# A minibinder against adenylate kinase

The target was adenylate kinase from Pseudomonadota.

Target sequence: MKRIAVFGKPGGGKSTLSRDLSARTGIKHFPLDLIEYKHNGERVTPEEYSSKHADLIDTENWIVEGLGTLGSFWLRIDAADTLIYIDLPYYVHYWWITKRLLKSFFVKPEGWPEGSSVLKGTLASWKYLRLSPKFWTPELFSKIQLRGKGKVIIRITSAKEIDDFINNFGDTGVRI

Starting binder sequence: QRIVTLTFTDPDGNVFTFRIPLDDDDGGAQDSFVEVLPFALAILLRVMEKHGPNSPEARKAAREIYDQFDRLDDALDQ

Folding the sequences together gives this model.
């Protein structure tokens, strides 16, 4: 696996899985927020996003995490050799987003820029998670499977499966 | 029947208790958790409005709520 798309509804541990996978493979992890937003939190133009996204996925090796625009999502589905869909039960997604917010009040999140708002990010995640049943449907997954026929497609539906995937990755002779 | 009791104190000192059934009904735990989350966040928001988001009071409220939710995590792991 060389080009890995990691996606799913908010709060499923996409960033954690992507970082751990990057550490094991040596493949660089790119959260889409890095090309979707300026440092001040404003969105880049659609043209700037599309250009940066195209440049990113033209490279040989990447772990790209996130949804981005709908058009760019399908471009990644086409360009990736490995698709990782994190689809935990909804209450787990809500729970992990909320724990992260609560923890940020008494443990400073590493890597957060000065002036960023964990509360604003949490509210956005809650909003998108509330909208997720309209987008992250069984029909969408069927479409992803059809469009990704012949690729490695992994759907993760429990926290244990995340751990099992990471622990088994790179282990020679272990079933995948 | 296994039940986890979560307890929250609002800024006025009122105590609210939620009983979360855990046995043989993942849907029951999910329903209870979804109702508790907005309530707990509303308490935190009220503390932040009264004392400021960076206040010692907001940190204390967030930790207390986190610890209650951690009790649920511990129970679900068993």
């Amino acid at each position: 696996m060389k080009r890995i798309a990691v996606f799913g509804k908010p709060g499923g541990g996409k960033s954690t899985l992507s970082r751990d996978l990057s550490a094991r493979t040596g493949i660089k992890h790119f959260p889409l927020d890095l090309i979707e937003y300026k440092h001040n939190g404003e969105r880049v133009t659609p043209e700037e996003y599309s250009s940066k996204h195209a440049d990113l996925i033209d490279t040989e090796n990447w772990i790209v995490e996130g949804l981005g625009t709908l058009g760019s999502f399908w471009l990644r589905i086409d360009a990736a050799d490995t698709l990782i869909y994190i689809d935990l039960p909804y209450y787990v997604h809500y729970w992990w987003i909320t724990k992260r917010l609560l923890k940020s009040f008494f443990v400073k999140p590493e890597g957060w820029p000065e002036g960023s708002s964990v509360l604003k990010g949490t509210l956005a995640s809650w909003k998108y998670l509330r909208l997720s049943p309209k987008f992250w449907t069984p029909e969408l997954f069927s479409k992803i499977q059809l469009r990704g026929k012949g690729k490695v497609i992994i759907r993760i539906t429990s926290a244990k499966e995340i751990d099992d995937f990471i622990n088994n990755f790179g282990d020679t002779g272990v079933r995948i | 029947q296994r039940i986890v009791t979560l307890t929250f104190t609002d800024p006025d000192g009122n105590v609210f208790t939620f009983r979360i059934p855990l046995d043989d009904d993942d849907g029951g735990a999910q329903d209870s958790f979804v109702e508790v989350l907005p309530f707990a966040l509303a308490i935190l928001l009220r503390v932040m409005e009264k004392h400021g988001p960076n206040s010692p009071e907001a940190r204390k409220a967030a930790r207390e709520i986190y610890d209650q939710f951690d009790r649920l995590d511990d129970a679900l792991d068993q």

All structures and binding outcomes described here were estimated by computation, and none was measured.

## Around target W95 and K99

Predicted binding strength for the F33→V + F69→M variant was higher than for the starting design. On binder helix 1, the smaller V33 kept the phenylalanine's contacts with target Y91 and W95, and nearby V36 now reached W95 too. On helix 2, F69 had rested against target W95 and L102, whereas M69 lay against W95, T98 and K99. Exchanging two rigid rings for a compact side chain and a flexible one may have eased the fit around the tryptophan. Both replacements were carried forward in the new running best.

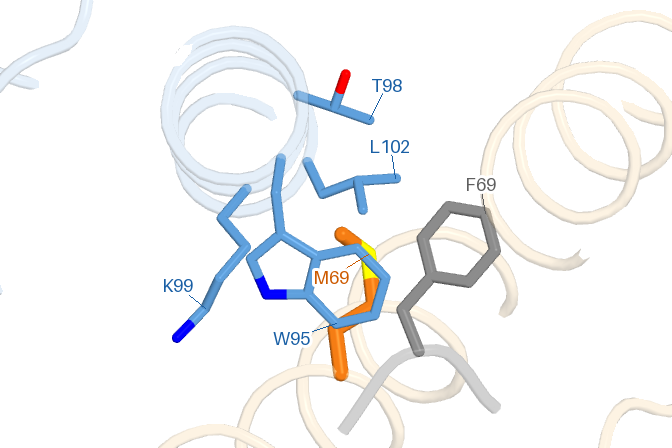
F69→M, with the old side chain in gray, the new one in orange, and target W95, T98, K99 and L102 in blue. Each close-up shows one of several predicted models, with close polar atoms joined by dashes; some don't hold up in repeat predictions, and the text doesn't count them.

The modelled interaction made by the V36→N + D70→K variant lost a great deal of strength against the running best. Binder V36 had touched target W95, and binder D70 had formed a salt bridge with target K99, but neither new residue found a lasting partner. Binder D73 also stopped packing against K99. A polar amide is a poor substitute for valine beside an aromatic ring, and a lysine would be expected to repel K99, so either replacement could have contributed. Both were discarded.

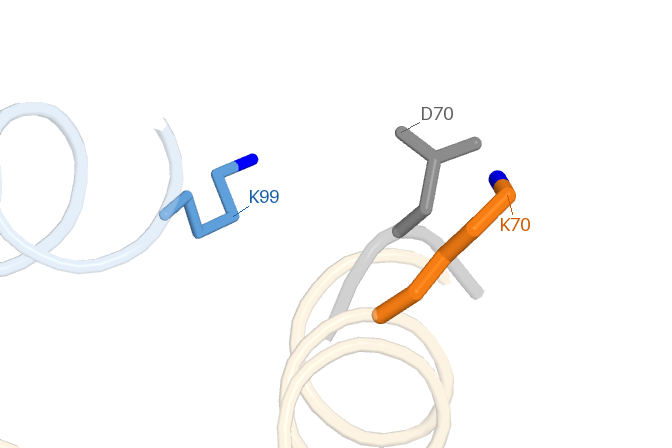
D70→K beside target K99.

With Q30→E + L76→I, predicted binding held about steady. Binder E30 lay against target Y91 as the similarly shaped glutamine had, while position 76 on helix 2 made no persistent contact as either leucine or isoleucine. The added charge seemed to be tolerated at this edge of the interface, and the running best remained unchanged.

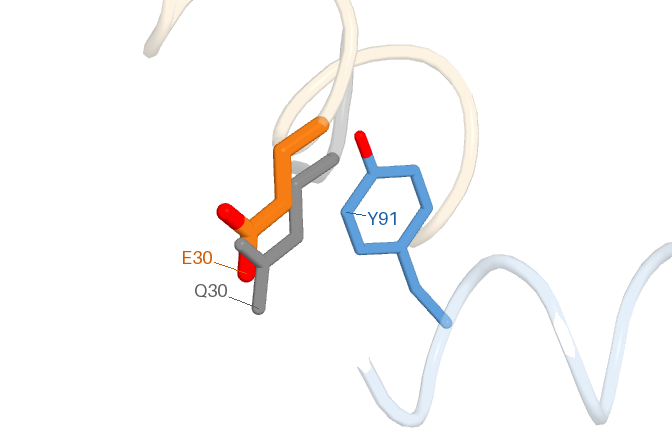
Q30→E beside target Y91.

In terms of computed binding, V33→Y + A62→L + Y66→D was a long step backward from the running best. Binder V33 had touched target Y91 and W95. On helix 2, A62 had sat against target L102 and F105, and Y66 had spanned K99, L102, K103 and F106. The variant could not be placed reliably, so its new contacts were unknown. Crowding at positions 33 and 62 and the exchange of a broad ring for a short carboxylate were all plausible causes. None of the replacements was kept.

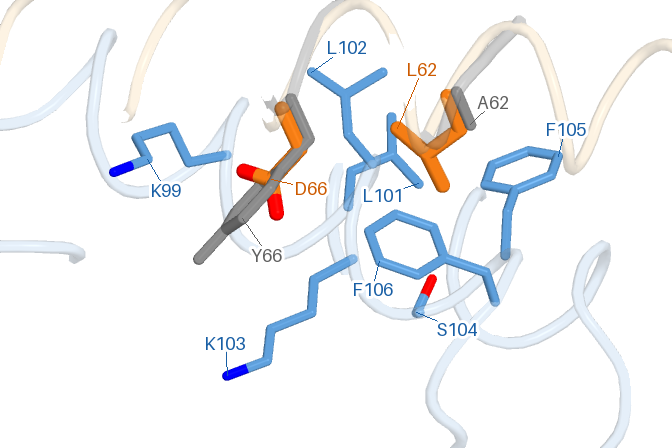
Y66→D + A62→L, laid onto the earlier design's pose, with target residues including K99, L102, K103, F105 and F106.

It appeared that D70→E + L72→M left predicted affinity about where it was. On binder helix 2, E70 preserved the salt bridge to target K99 and also lay along its side chain, while M72 touched target W95 as the leucine had. Binder A29 picked up a contact with target Y91. The replacements conserved negative charge and hydrophobic character respectively, which may explain the similar result. The running best was retained.

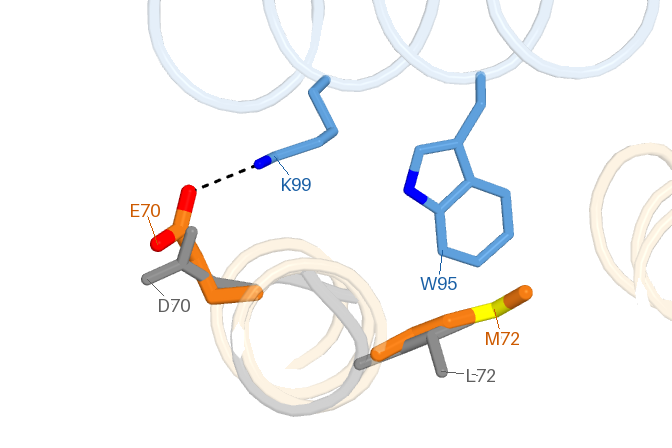
D70→E + L72→M with target W95 and K99.

## Along the target helix from Y91 to F106

The interaction between the target and the Q30→F + A62→M variant was predicted to suffer. Binder F30 still met target Y91, and M62 met target L102 and F105 as the alanine had. However, binder L44, M48 and A58 all lost contact with F105. The longer methionine may have held that ring away from its other partners, although its effect was not separated from that of F30. The variant was set aside.

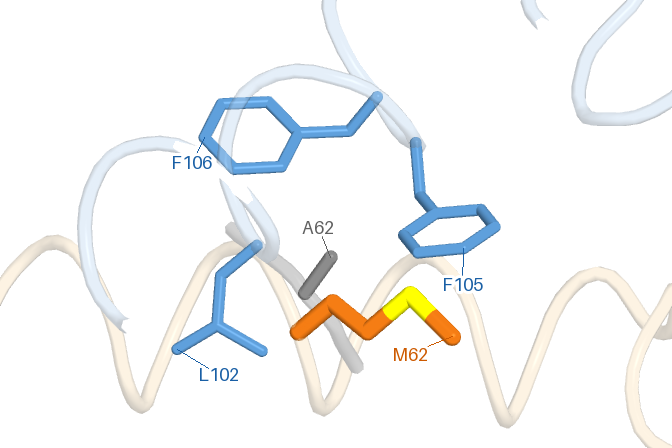
A62→M among target L102, F105 and F106.

Computed binding strength for the R63→M + I65→L variant seemed level with the running best. On binder helix 2, M63 took over the arginine's contact with target F106, and L65 took over the isoleucine's contact with target L102. This suggested that the arginine served mainly through its hydrocarbon stem, which methionine could imitate. Neither replacement was adopted.

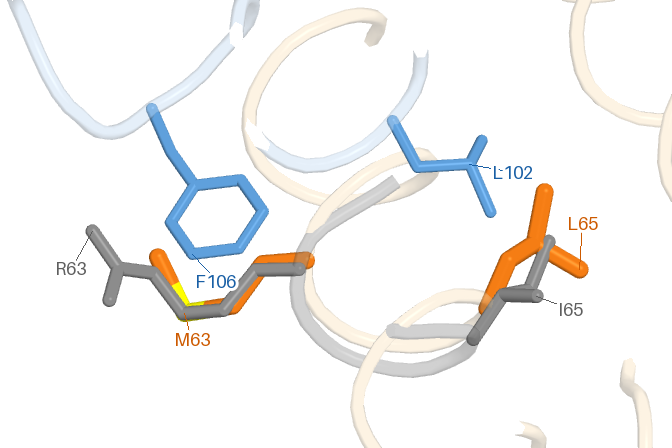
R63→M + I65→L with target L102 and F106.

The modelled interaction made by the V33→I + D77→Y variant roughly kept the strength of the running best. Binder I33, only a little larger than valine, retained the contacts with target Y91 and W95. At the end of helix 2, binder D77 had been close to the like charge of target D163, whereas Y77 touched target A159. Removing a possible repulsion might have been expected to help, and the contacts did not explain why no gain followed. The running best stood.

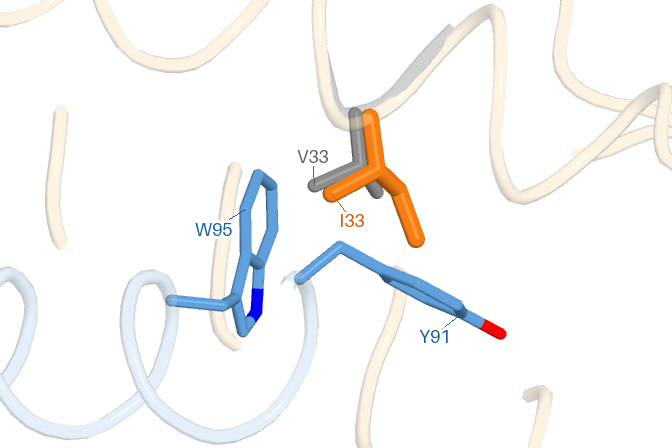
V33→I with target Y91 and W95.

With Q30→F + M69→D, predicted binding weakened sharply. Binder Q30 had contacted target Y91, and M69 had nestled among target W95, T98 and K99, but no dependable arrangement of the new complex emerged. F30 had also been present in an earlier, milder loss, so suspicion fell more heavily on D69. Aspartate is costly to withdraw from water and offers little surface to a tryptophan, and the nearby K99 apparently did not compensate. Both replacements were dropped.

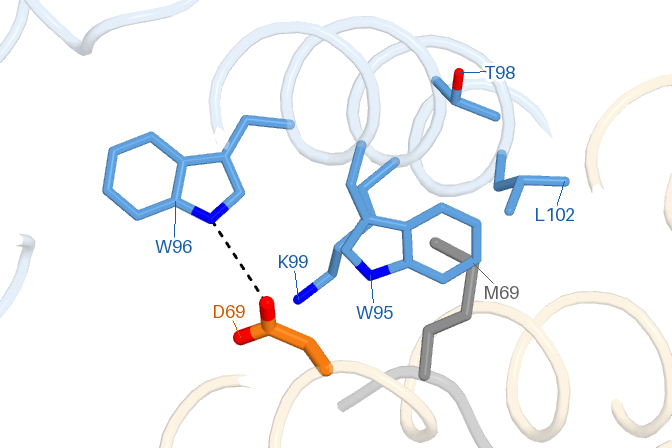
M69→D with target W95, W96, T98, K99 and L102.

For modelled binding, A58→F + Y66→E was a large setback relative to the running best. Binder F58 touched target F105, as the alanine had. E66 still reached target L102, K103 and F106 but lacked the tyrosine's contact with K99. In addition, binder M48 parted from target F105, and binder A62 from target L102. Despite the neighbouring lysines, the site around position 66 probably suited an aromatic ring more than an acid, and extra bulk at position 58 may have added to the disturbance. The variant was not kept.

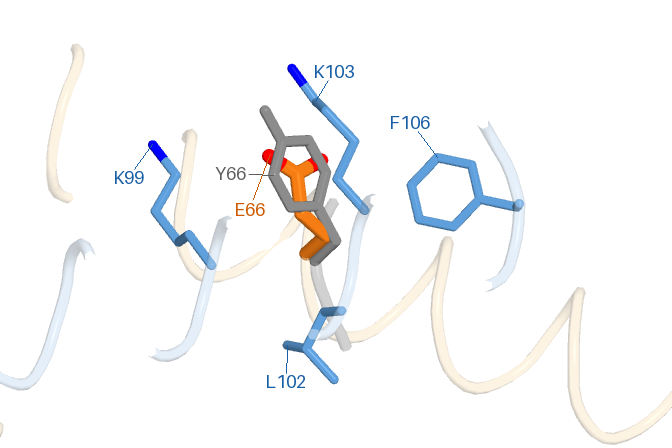
Y66→E with target K99, L102, K103 and F106.

## The binder helices opposite target Y91, W95 and W126

The calculations suggested that Q30→Y + D73→Y left affinity for the target higher. Binder Y30 maintained the contact with target Y91. On helix 2, D73 had made a hydrogen bond to target W95 and a salt bridge to K99, whereas Y73 lay against Y91, V92 and W95. Helix 1 changed partners too: binder V34 gained target Y91 and Y94, and L37 gained target W126, while V33 and V36 left W95. Binder M69 also lost target T98. Broader coverage of the aromatic surface apparently outweighed the lost polar bonds, and the variant became the running best.

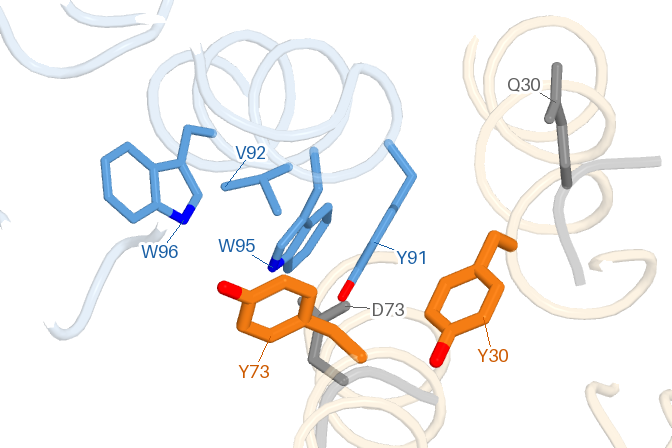
D73→Y + Q30→Y, with the old binder laid onto the new pose beside target Y91, V92, W95 and W96.

The predicted interaction between the target and the L41→P + A62→L variant suffered severely. Binder L41 had touched target W126, and A62 had fitted against target L102, F105 and F106. The variant had no trustworthy placement from which to read new contacts. Proline lacks the backbone hydrogen needed for helical hydrogen bonding and may have distorted helix 1, while leucine may again have overfilled position 62. Neither was carried forward.

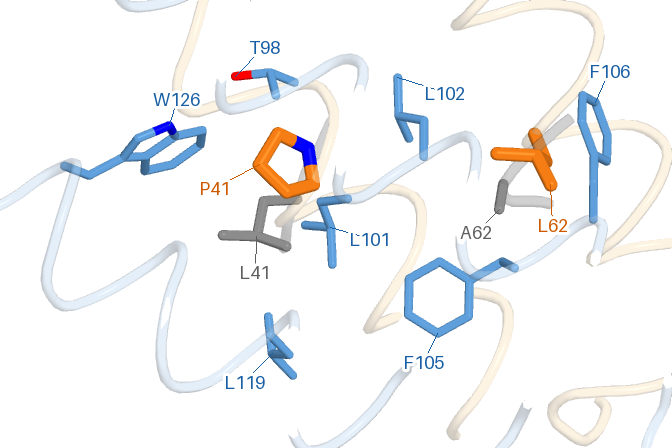
A62→L + L41→P with target residues including L102, F105, F106, L119 and W126.

Expected binding strength for the V33→F + Y73→D + Q78→R variant was far lower than for the running best. Binder F33 added target W95 to the valine's contact with Y91. D73 recovered its bonds to target W95 and K99 but gave up Y91 and V92, and the binder's terminal position 78 had no stable partner before or after. The binder shifted, gaining contacts with target T98 and F105, while its V34 left target Y91 and Y94 and its L37 left W126. The two returns to starting residues therefore seemed likelier causes than R78, and the variant was rejected.

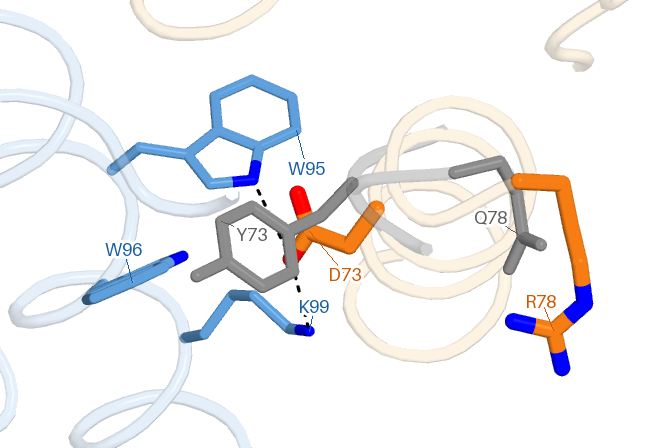
Y73→D + Q78→R, with the old binder laid onto the new pose and target W95, W96 and K99 drawn.

The computed interaction made by the N54→Y + Y73→E variant lost much strength against the running best. Binder N54, in a loop, had only grazed target E114 and S116, and Y54 made no lasting contact. E73 exchanged the tyrosine's contacts with target Y91 and V92 for a hydrogen bond to W95 and a salt bridge to K99. Binder V33 regained W95, and M69 and D70 regained K99, but binder V34 and L37 lost the same aromatic partners as in the preceding variant. The repeated pattern suggested that Y73 supported a seating of helix 1 that an acid did not. The running best stayed in place.

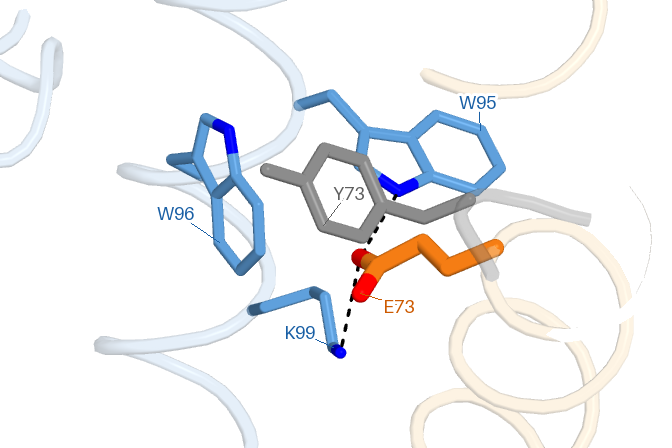
Y73→E, with the old binder laid onto the new pose beside target W95, W96 and K99.

With Y30→E + D70→E + D77→Q, predicted binding improved. Binder E30 kept the contact with target Y91. In the running best, binder D70 had merely touched target W95, whereas the longer E70 also formed a hydrogen bond to it and a salt bridge to K99. Binder Q77 made a hydrogen bond to Y91, where D77 had lacked a steady partner. Elsewhere, binder L41 gained target L119, L76 gained Y91, and R59 moved from target F106 to F105. D70→E had brought no gain in an earlier pairing, so its extra reach may have mattered only once the aspartate no longer bridged to K99. No replacement was isolated, however, and all three entered the running best.

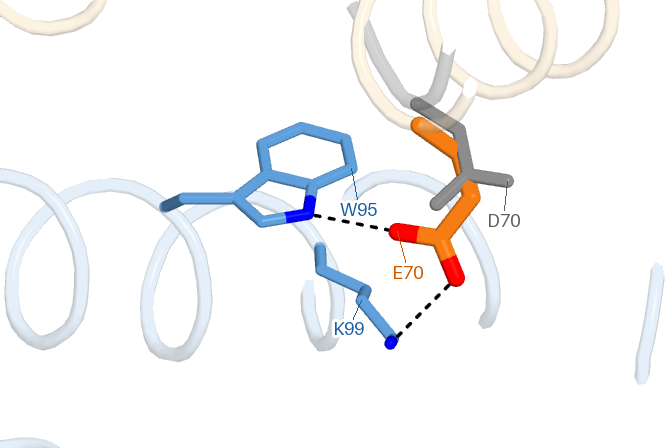
D70→E with target W95 and K99.

In terms of modelled binding, E30→W + L41→E + L44→P was a major step backward from the running best. All three lay on binder helix 1. W30 touched target Y90 as well as Y91. E41 kept target W126 and lost L119, while forming a hydrogen bond to Y94 and a salt bridge to R130. P44 met target L102 instead of F105. Meanwhile, binder V33 and V34 lost Y91, and V34 also lost Y94. The new polar bonds probably could not offset a proline within the helix and a charge at a hydrophobic position. The variant was discarded.

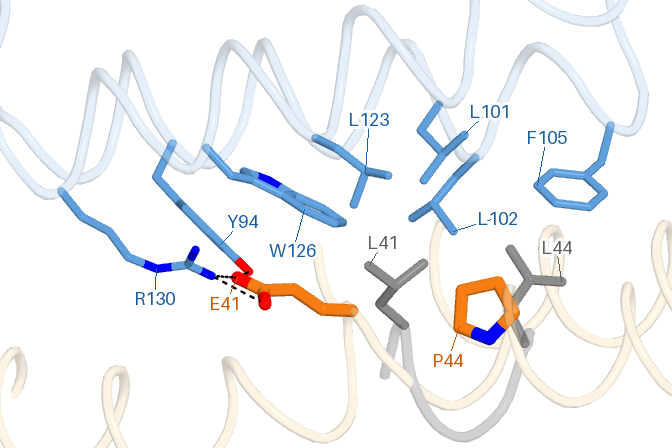
L41→E + L44→P with target residues including Y94, L102, F105, W126 and R130.

It appeared that E30→R + Y73→A left predicted affinity lower. Binder R30 continued to touch target Y91. Binder Y73 had by now been covering target Y91, V92 and W95 and making a hydrogen bond to W96, whereas A73 reached only W95. The hydrogen bond from binder Q77 to Y91 also disappeared. Loss of the ring was a plausible cause, though the charge reversal at position 30 could not be excluded. Neither replacement was retained.

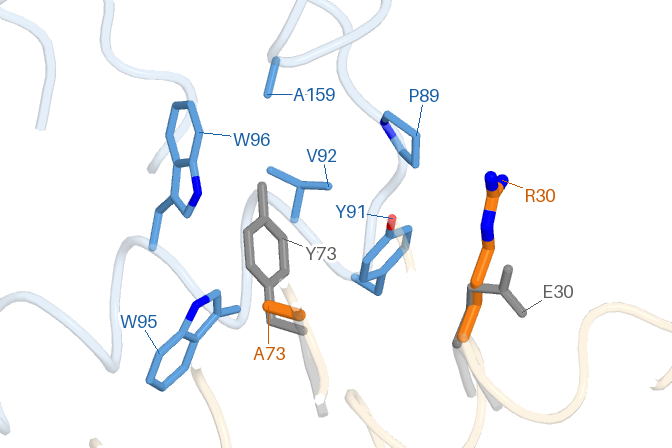
Y73→A + E30→R with target residues including Y91, V92, W95 and W96.

The computed interaction between the target and the L37→M + R63→T + Y66→A variant suffered greatly. On binder helix 1, M37 preserved the leucine's contacts with target Y94, W95, T98 and W126. On helix 2, the short T63 only brushed target F106, against which the arginine had rested. Y66 had spanned target W95, K99, L102, K103 and F106, but A66 retained only L102. Binder M48, A58 and A62 also lost target S116, F105 and F106, respectively. The two shortened side chains seemed the likelier source of the loss, and the running best was unchanged.

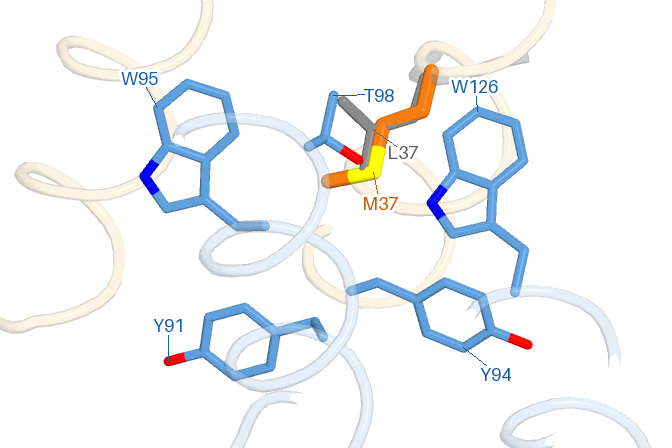
L37→M with target Y91, Y94, W95, T98 and W126.

## The whole interface

The best design overall carried Q30→E + F33→V + F69→M + D70→E + D73→Y + D77→Q relative to the start. It was predicted to bind far better than the starting design, and its interface was modelled with confidence.

Final binder sequence: QRIVTLTFTDPDGNVFTFRIPLDDDDGGAEDSVVEVLPFALAILLRVMEKHGPNSPEARKAAREIYDQMERLYDALQQ

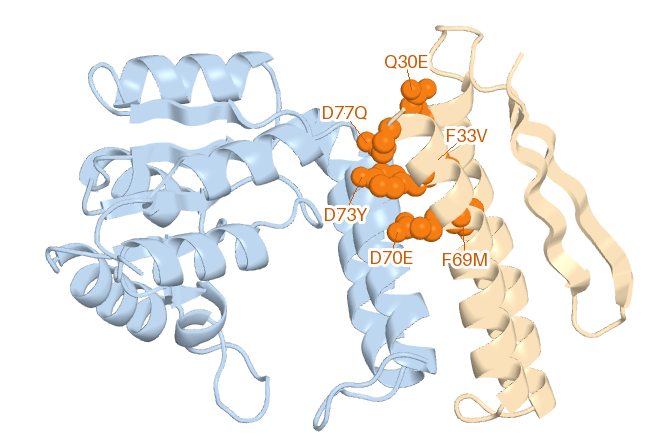
The whole final complex, with the target in pale blue, the binder in pale orange, and side chains that differ from the start as orange spheres.

The predictions favored a largely hydrophobic face laid along the target helix from Y91 to F106. Tyrosine was preferred at binder position 66, spanning target W95 to F106, and at position 73, covering target Y91, V92 and W95. On binder helix 1, aliphatic V34, L37 and L41 covered the surface around target Y94 and W126, while L44 and M48 met target F105. The favored design also had a compact branched residue at binder position 33, methionine at 69, and alanines at 58 and 62. Its main polar links ran from binder E70 to target W95 and K99 and from binder Q77 to target Y91. Binder position 30 reached Y91 with many different side chains.

Because replacements always came in groups, the preferences at single positions remained inferences. Within that limit, the predictions argued against bulk at binder positions 58 and 62, aromatic rings at 33, acids or alanine at 66 and 73, aspartate at 69, lysine at 70 opposite target K99, and proline within helix 1. They favored salt bridges that accompanied the aromatic and aliphatic packing over those that displaced it.